User: Which surface of the target does this minibinder cover?

Advisor: It covers an aromatic face of the β-sheet of cold shock-like protein CspD, from Gammaproteobacteria, along with neighbouring loops that carry charged residues. All structures and outcomes here are computational predictions, not experimental measurements.

User: Here are the sequences.

Target: METGTVKWFNNAKGFGFICPENGGEDIFAHYSCIQMEGYRTLKAGQKVNFSINTGPKGNHANLIIPIESSTLNHTSAEATPQE

Starting binder: SVSAAVVLRAIIQIKHVYLSVRKRARPSDRELQRNLRVLTKLMEELVDEFMKADEYVDSEKVVNIFEKYAAKLSGDARRGVLRIYSGVKVAIAQ

Computed backbone of the complex, before any changes:
């Protein structure tokens, strides 16, 4: 498992790109690989854990799991009206 | 046929062209706004072919998609896509 930040995600088309924390090229991400309940989507700036699927189609993201750290700081006014 | 990995790299490169155009595109700039829509459609069609494929994508389909959308682009967007397409054509020939 690696850590990265969502660079761009097209919610209407269900694909986007993750910038790996350890550097390297952007990694393609498809909504079908997102591990979350409900509608599977990501947003720019969101941190994720993911695995890299290495194979004949090239490197792309798999088992994408959202992490709450940086996006929680960004959305604190939305989720918790007090405390 | 052309490897799916080459198509994936092309999709990533087109995303960079899209982001470059978006930085410059004022809402009133009809031409740049049209370029953004065309770049989006180009990426969507290449993604569709990539997702359908196993190891290889039909190179005729990839060529047709690039030529269709490059003809609809202008300025730096067209130049960027044509450069990407040239790299894909080299990969097809190998």
């Amino acid at each position: 498992m690696e850590t990265g930040t969502v660079k761009w995600f097209n919610n209407a088309k269900g694909f986007g790109f993750i910038c790996p924390e350890n550097g390297g090229e952007d990694i393609f991400a498809h909504y079908s690989c997102i591990q979350m309940e409900g509608y599977r989507t990501l947003k720019a700036g969101q941190k994720v854990n993911f695995s890299i699927n290495t194979g004949p189609k090239g490197n792309h993201a798999n088992l994408i799991i959202p992490i709450e750290s940086s996006t929680l700081n960004h959305t604190s006014a939305e989720a918790t009206p007090q405390e | 046929s052309v490897s799916a990995a080459v198509v994936l790299r092309a999709i990533i490169q087109i995303k960079h062209v899209y982001l470059s155009v978006r930085k410059r595109a004022r809402p009133s700039d009809r031409e740049l706004q049209r370029n953004l829509r065309v770049l989006t459609k180009l990426m969507e069609e290449l993604v569709d072919e990539f997702m359908k494929a196993d190891e290889y994508v039909d190179s005729e389909k990839v060529v047709n998609i690039f030529e269709k959308y490059a003809a609809k682009l202008s300025g730096d967007a067209r130049r960027g896509v044509l450069r990407i397409y040239s790299g894909v054509k080299v990969a097809i020939a190998q």

How do they fit together?

Advisor: The binder's first helix lays Leu8 and Ile12 against target Phe28 and Phe17, respectively. Its second helix brings Val47, Phe50 and Met51 around target Phe28, and the following loop meets target Pro56 and Lys57. Each round mutates the best design so far and is compared with it.

User: What does Glu44→Ile/Glu55→Asp do to the binder?

Advisor: The modelled interface is about as good as before, so neither mutation is kept. On the second helix, Ile44 still meets target Lys13 and adds target Phe15, while Asp55 in the loop stays against target Pro56.

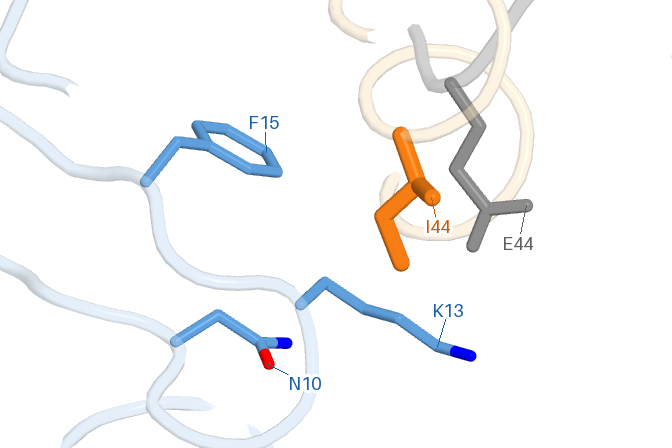
Glu44→Ile near target Asn10, Lys13 and Phe15, with the old side chain gray, the new one orange and target residues blue. Dashes in these pictures mark polar contacts in a single prediction; the text goes by what most predictions agree on, which may be fewer bonds.

User: And Leu8→Arg/Tyr18→Ile?

Advisor: The calculation disfavors the pair, and it is dropped. Leu8 rested on target Phe28 and Gly58, while binder Tyr18 had no consistent partner. The mutant cannot be placed reliably. A charge may suit that greasy site poorly, but the mutations are not separated.

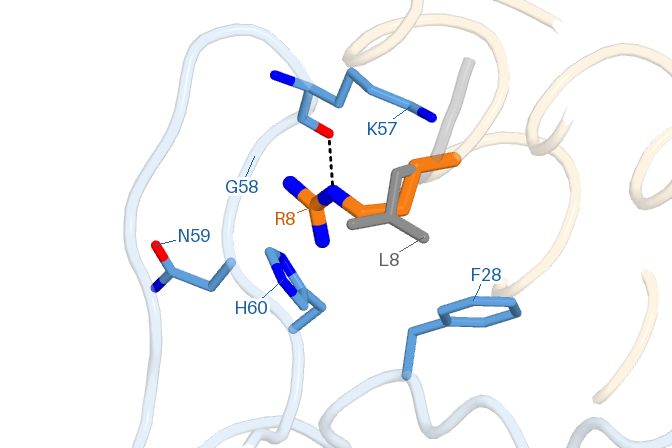
Leu8→Arg beside target Phe28, Lys57 and Gly58.

User: What about Glu44→Leu?

Advisor: Predicted binding is essentially unchanged, and glutamate stays. Like isoleucine, leucine touches target Phe15 as well as Lys13, with no evident benefit.

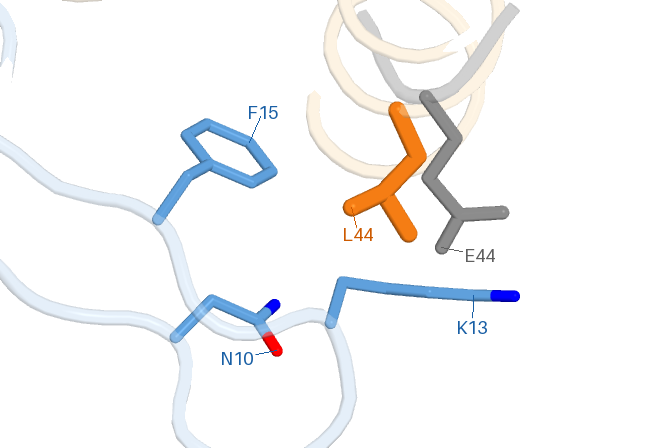
Glu44→Leu near target Asn10, Lys13 and Phe15.

User: How does Ala53→Glu fare?

Advisor: The calculation is indifferent, so alanine remains. Either residue in this binder loop makes a backbone hydrogen bond to target Lys57, which may explain the tolerance. Binder Ala5 loses its contact with that lysine.

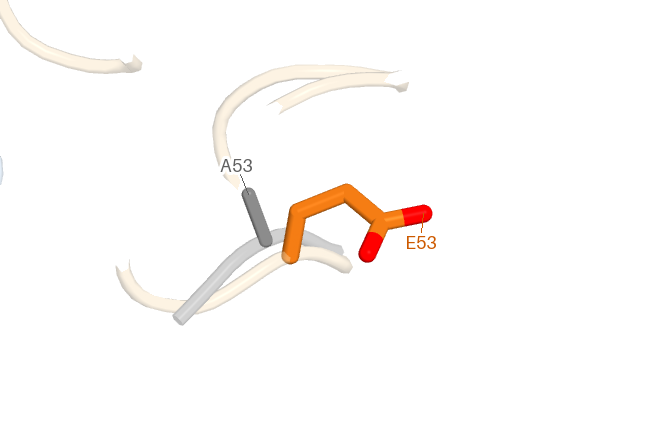
Ala53→Glu, with no target residue near enough to draw.

User: What happens with Leu8→Ala/Glu44→Trp?

Advisor: This design is less likely to bind, by the model, and is set aside. The old residues met target Phe28, Gly58 and Lys13, but the new arrangement is too uncertain to describe. Alanine could leave a hollow, or tryptophan could crowd its neighbours.

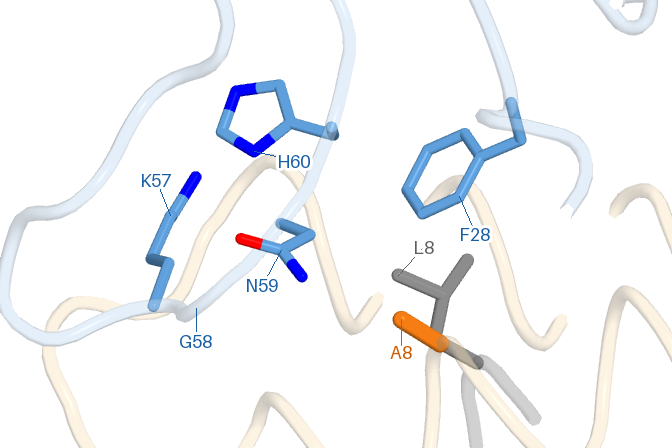
Leu8→Ala beside target Phe28, Gly58 and His60.

User: And Ile11→Leu/His16→Arg?

Advisor: The modelled interface improves, and both mutations are carried forward. On the first helix, Leu11 only grazes target Phe17, as isoleucine did. His16 merely brushed target Asp26, whereas Arg16 forms a salt bridge with target Glu25. That long, positive side chain is a plausible cause, though neither mutation is tested alone.

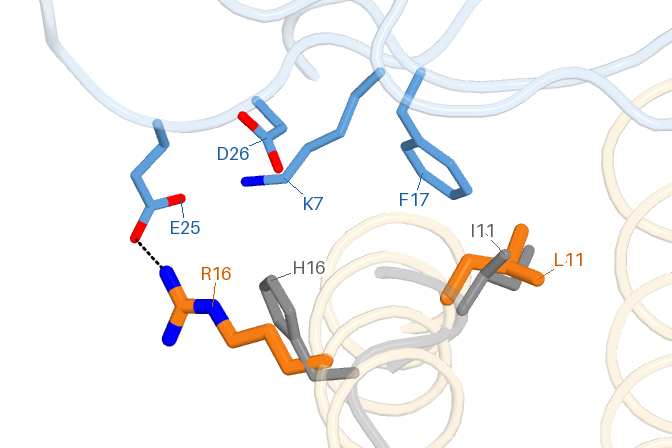
His16→Arg and Ile11→Leu with target Lys7, Phe17, Glu25 and Asp26.

User: What does Lys15→Leu do?

Advisor: It is predicted to stabilize the complex and joins the best design so far. This first-helix lysine touched target Phe17 and paired with Asp26, but sat near the like charge of target Lys7. Leucine lies against target Trp8 and Phe17. Nonpolar packing and relief from repulsion seem to outweigh losing the salt bridges of binder Lys15 and Arg16, and Ala5's contact with target Lys57.

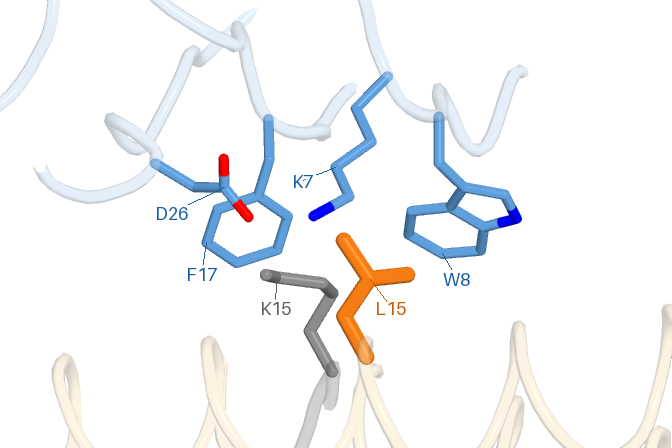
Lys15→Leu among target Lys7, Trp8, Phe17 and Asp26.

User: How about Ala4→Arg/Ile12→Met?

Advisor: The modelled interface deteriorates sharply, so both are discarded. Arg4 still touches target Lys57, and Met12 keeps target Phe17 while adding Asp26. However, binder Phe50 and Ala53 lose their backbone hydrogen bonds to target Lys57, and Phe50 no longer rests against it. Added bulk on the first helix may disturb the hold on that loop.

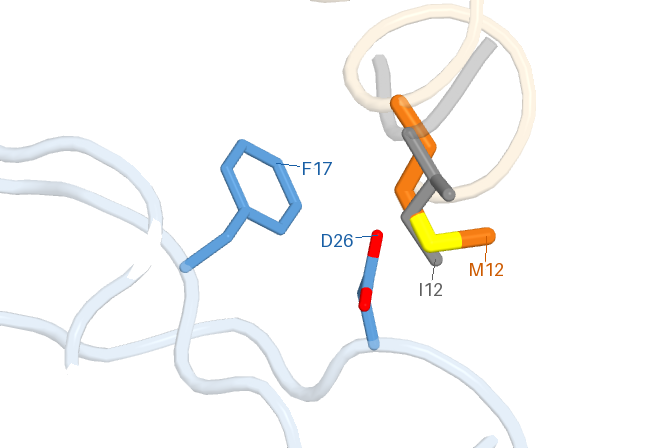
Ile12→Met beside target Phe17 and Asp26.

User: And Arg22→Lys?

Advisor: It makes little predicted difference and is not adopted. This first-helix arginine skimmed target Trp8, and lysine skims target Ala79 instead, suggesting a peripheral position.

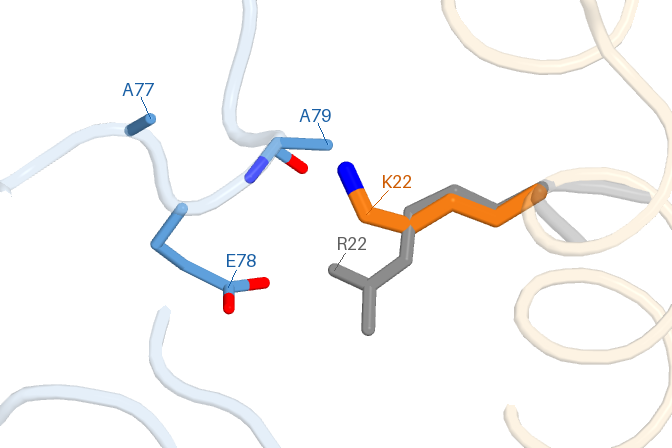
Arg22→Lys near target Ala77, Glu78 and Ala79, with the old binder laid onto the new pose.

User: What comes of Leu15→Arg/Met51→Leu?

Advisor: The calculation strongly disfavors it, and neither is kept. Arg15 retains target Phe17 but trades Trp8 for the positively charged Lys7, which binder Leu19 stops touching. Leu51 keeps target His30 but lacks methionine's contact with Phe28. Either mutation could be costly.

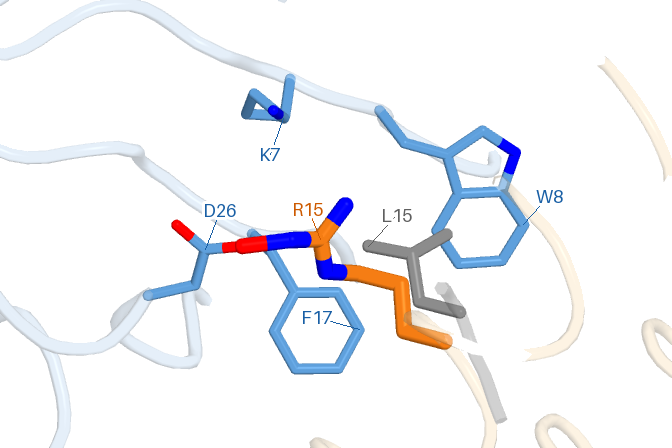
Leu15→Arg among target Lys7, Trp8, Phe17 and Asp26.

User: What about Glu44→Asp?

Advisor: It is predicted to destabilize the complex, so glutamate stays. In the best design so far, Glu44 hydrogen-bonds to target Asn10 and lies against Lys13 and Phe15. The shorter aspartate keeps the others but loses target Phe15. Since isoleucine and leucine were tolerated earlier, some nonpolar surface may matter more here than charge.

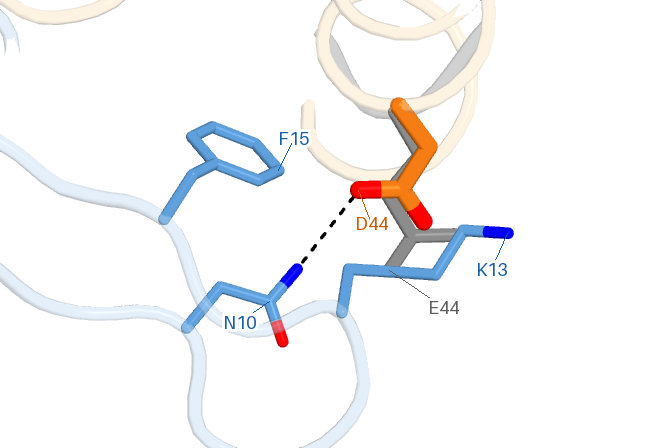
Glu44→Asp near target Asn10, Lys13 and Phe15.

User: And Leu15→Arg alone?

Advisor: Binding becomes far less likely, by the model, and leucine is retained. Arginine touches target Lys7 and Phe17 and even forms a salt bridge with Asp26, but both it and binder Tyr18 lose target Trp8. This mutation suffices for a large setback, and an ion pair apparently cannot replace packing against the tryptophan.

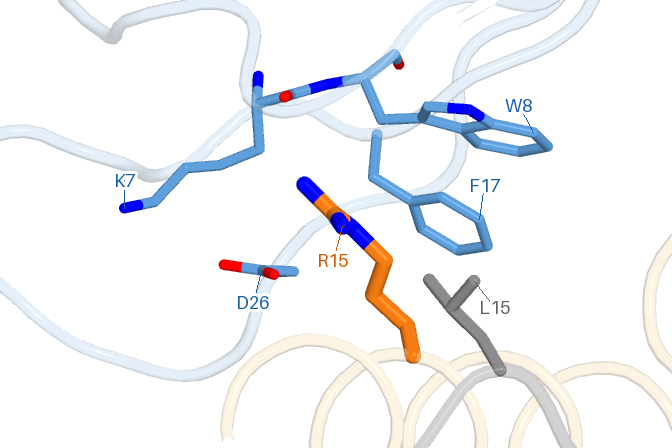
Leu15→Arg with target Lys7, Trp8, Phe17 and Asp26.

User: How does Leu15→Phe fare?

Advisor: The calculation favors it, making this the best design so far. The binder's new ring keeps target Trp8 and Phe17 and also reaches Lys7. A broad, uncharged surface probably suits both the aromatic rings and the lysine's hydrocarbon stem. Elsewhere, binder Ala5 regains target Lys57 and binder Met43 gains target Phe17, while binder Met51 loses target Phe28.

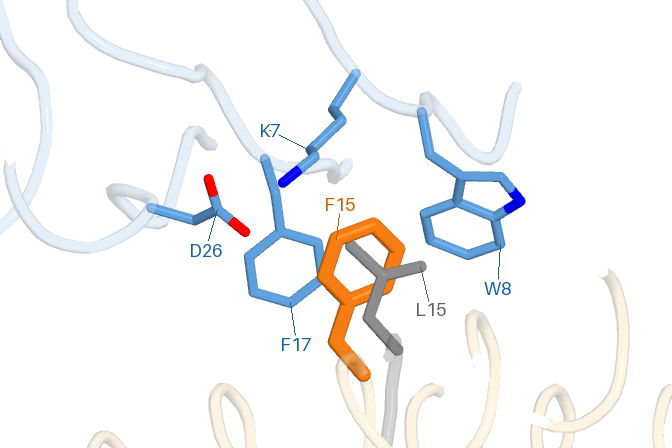
Leu15→Phe among target Lys7, Trp8, Phe17 and Asp26.

User: What does the round with Leu8→Ile/Glu44→Asp show?

Advisor: The modelled interface deteriorates, and the pair is dropped. Ile8 keeps target Phe28 but exchanges Gly58 for His60, and binder Ala5 slips off target Lys57. Asp44 again loses target Phe15. Because aspartate was already disfavored alone, isoleucine's share is unclear.

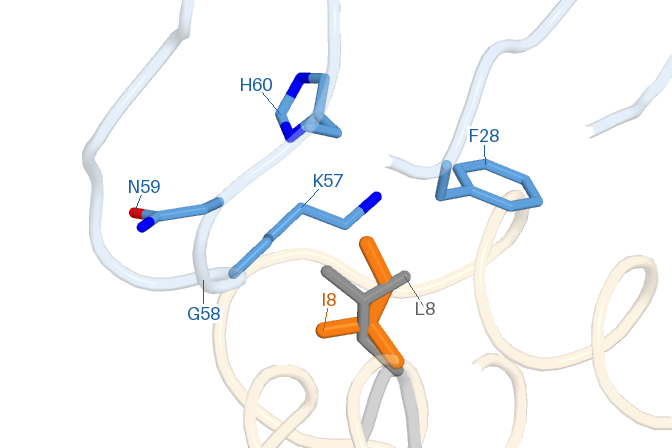
Leu8→Ile beside target Phe28, Gly58 and His60.

User: And Leu8→Ile/Phe15→Arg?

Advisor: Together they are predicted to destabilize the complex greatly, and neither is kept. Leu8 covered target Phe28 and Gly58, and binder Phe15 covered target Lys7, Trp8 and Phe17. No dependable arrangement emerges for the mutant, so contacts cannot explain it, though it fits arginine's earlier showing at position 15.

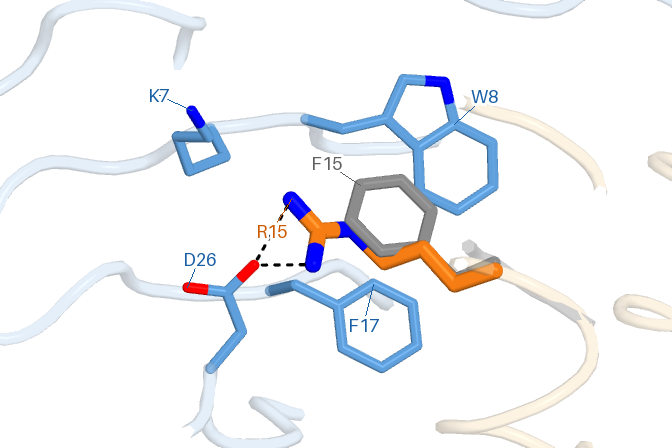
Binder Phe15→Arg with target Lys7, Trp8, Phe17 and Asp26.

User: What about Ile12→Thr/Phe50→Tyr?

Advisor: By the model, this design is more likely to bind, and both mutations are carried forward. Thr12 stays on target Phe17. Tyr50 preserves phenylalanine's contacts with target Phe28 and Lys57, including the backbone hydrogen bond, and its hydroxyl adds a bond to that lysine's backbone. Binder Ala5 and Met43 lose target Lys57 and Phe17, respectively. The new bond may explain the gain, but threonine could contribute.

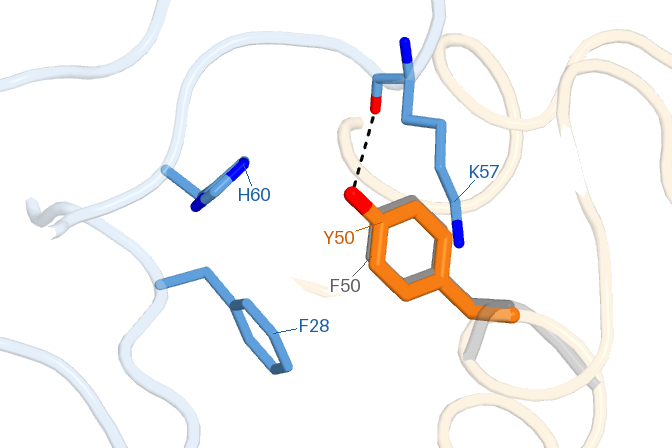
Phe50→Tyr beside target Phe28, Lys57 and His60.

User: What happens with Ala4→Tyr/Ala53→Tyr?

Advisor: The pair is heavily disfavored by the calculation, so both alanines stay. Tyr4 still meets target Lys57, but Tyr53 loses the backbone hydrogen bond to it and finds no lasting partner. Binder Tyr50 loses its backbone bond too, while binder Glu55 and Arg16 part from target Pro56 and Glu25, respectively. One or both rings may be too bulky beside the target loop.

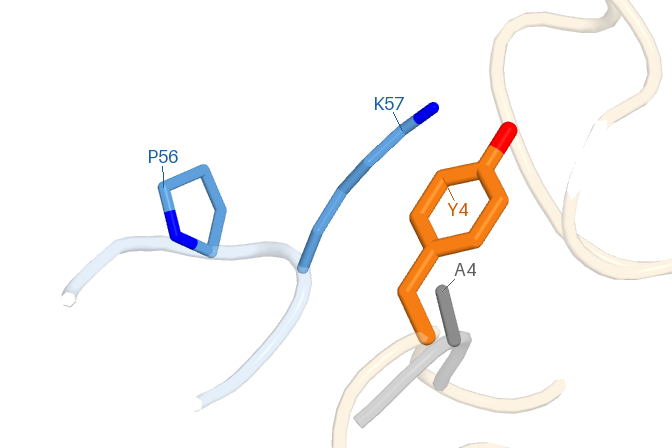
Ala4→Tyr near target Pro56 and Lys57.

User: And Leu11→Ala/Glu44→Asp?

Advisor: The modelled interface deteriorates severely, and both are rejected. Ala11, like leucine, only grazes target Phe17. Asp44 keeps its bond to target Asn10 but loses Lys13 and Phe15, and binder Met43 also leaves target Phe15. New contacts from binder Thr12 and Phe15 to target Asp26, and from binder Met51 to target Phe28, do not compensate. The drop exceeds that for aspartate alone in an earlier design, so Leu11 may support the binder's own packing.

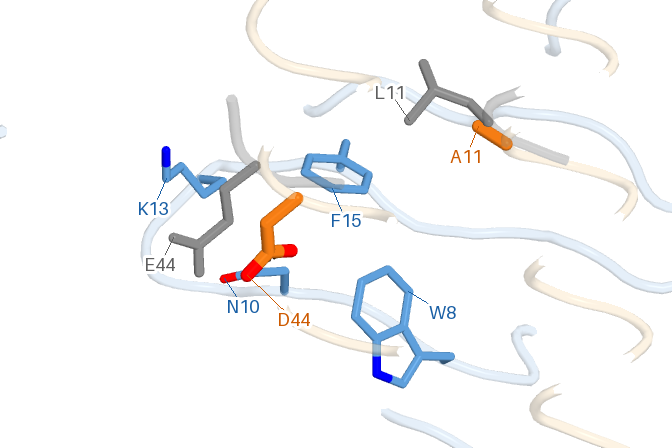
Glu44→Asp and Leu11→Ala with target Trp8, Asn10, Lys13 and Phe15.

User: How about Arg79→Lys?

Advisor: The calculation shows no real preference, and arginine stays. This position on the binder's fourth helix makes no persistent target contact with either side chain.

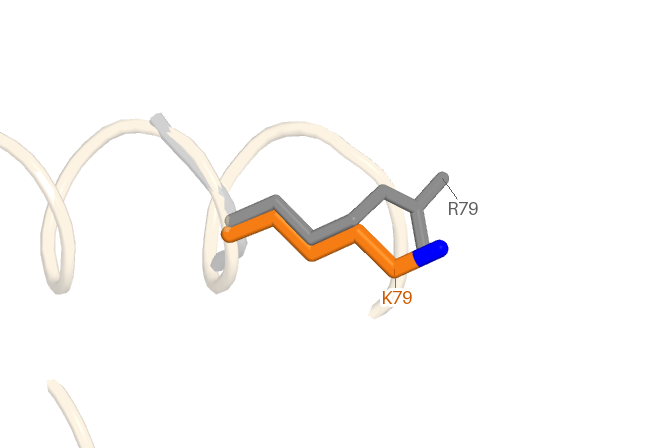
Arg79→Lys, with no target residue close enough to show.

User: Which design is best overall?

Advisor: The one carrying Ile11→Leu/Ile12→Thr/Lys15→Phe/His16→Arg/Phe50→Tyr. The calculation strongly favors it over the start, and its interface is predicted with confidence.

Final binder: SVSAAVVLRALTQIFRVYLSVRKRARPSDRELQRNLRVLTKLMEELVDEYMKADEYVDSEKVVNIFEKYAAKLSGDARRGVLRIYSGVKVAIAQ

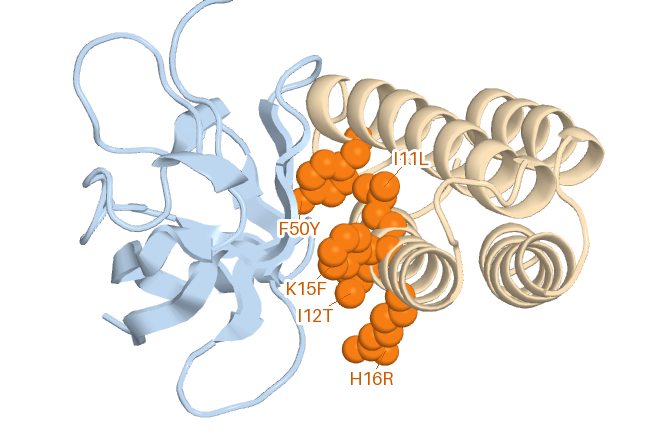
The whole final complex, with the target pale blue, the binder pale orange and side chains that differ from the start as orange spheres.

User: So what does this target want from a binder?

Advisor: The predictions favor nonpolar cover for its aromatic face. The clearest case is binder position 15, facing target Lys7, Trp8 and Phe17: phenylalanine is preferred to leucine, and leucine to lysine or arginine. Binder Leu8, Val47 and Tyr50 surround target Phe28, binder Tyr18 and Met43 meet target Trp8, and binder Thr12 rests on target Phe17.

At the rim, the favored design pairs binder Arg16 with target Glu25 and binder Asp48 with target Lys13, while binder Tyr50 and Ala53 hydrogen-bond to target Lys57. The support for Arg16 and Tyr50 comes only from paired mutations. Binder position 44 suits glutamate, and tolerates leucine or isoleucine in the starting design.

The predictions argue against positive charge at binder position 15 and aspartate at 44. Less certainly, since the mutations came in pairs, they also discourage replacing Leu8, shrinking Leu11, or adding bulk at position 4, where larger residues coincide with lost backbone bonds to target Lys57.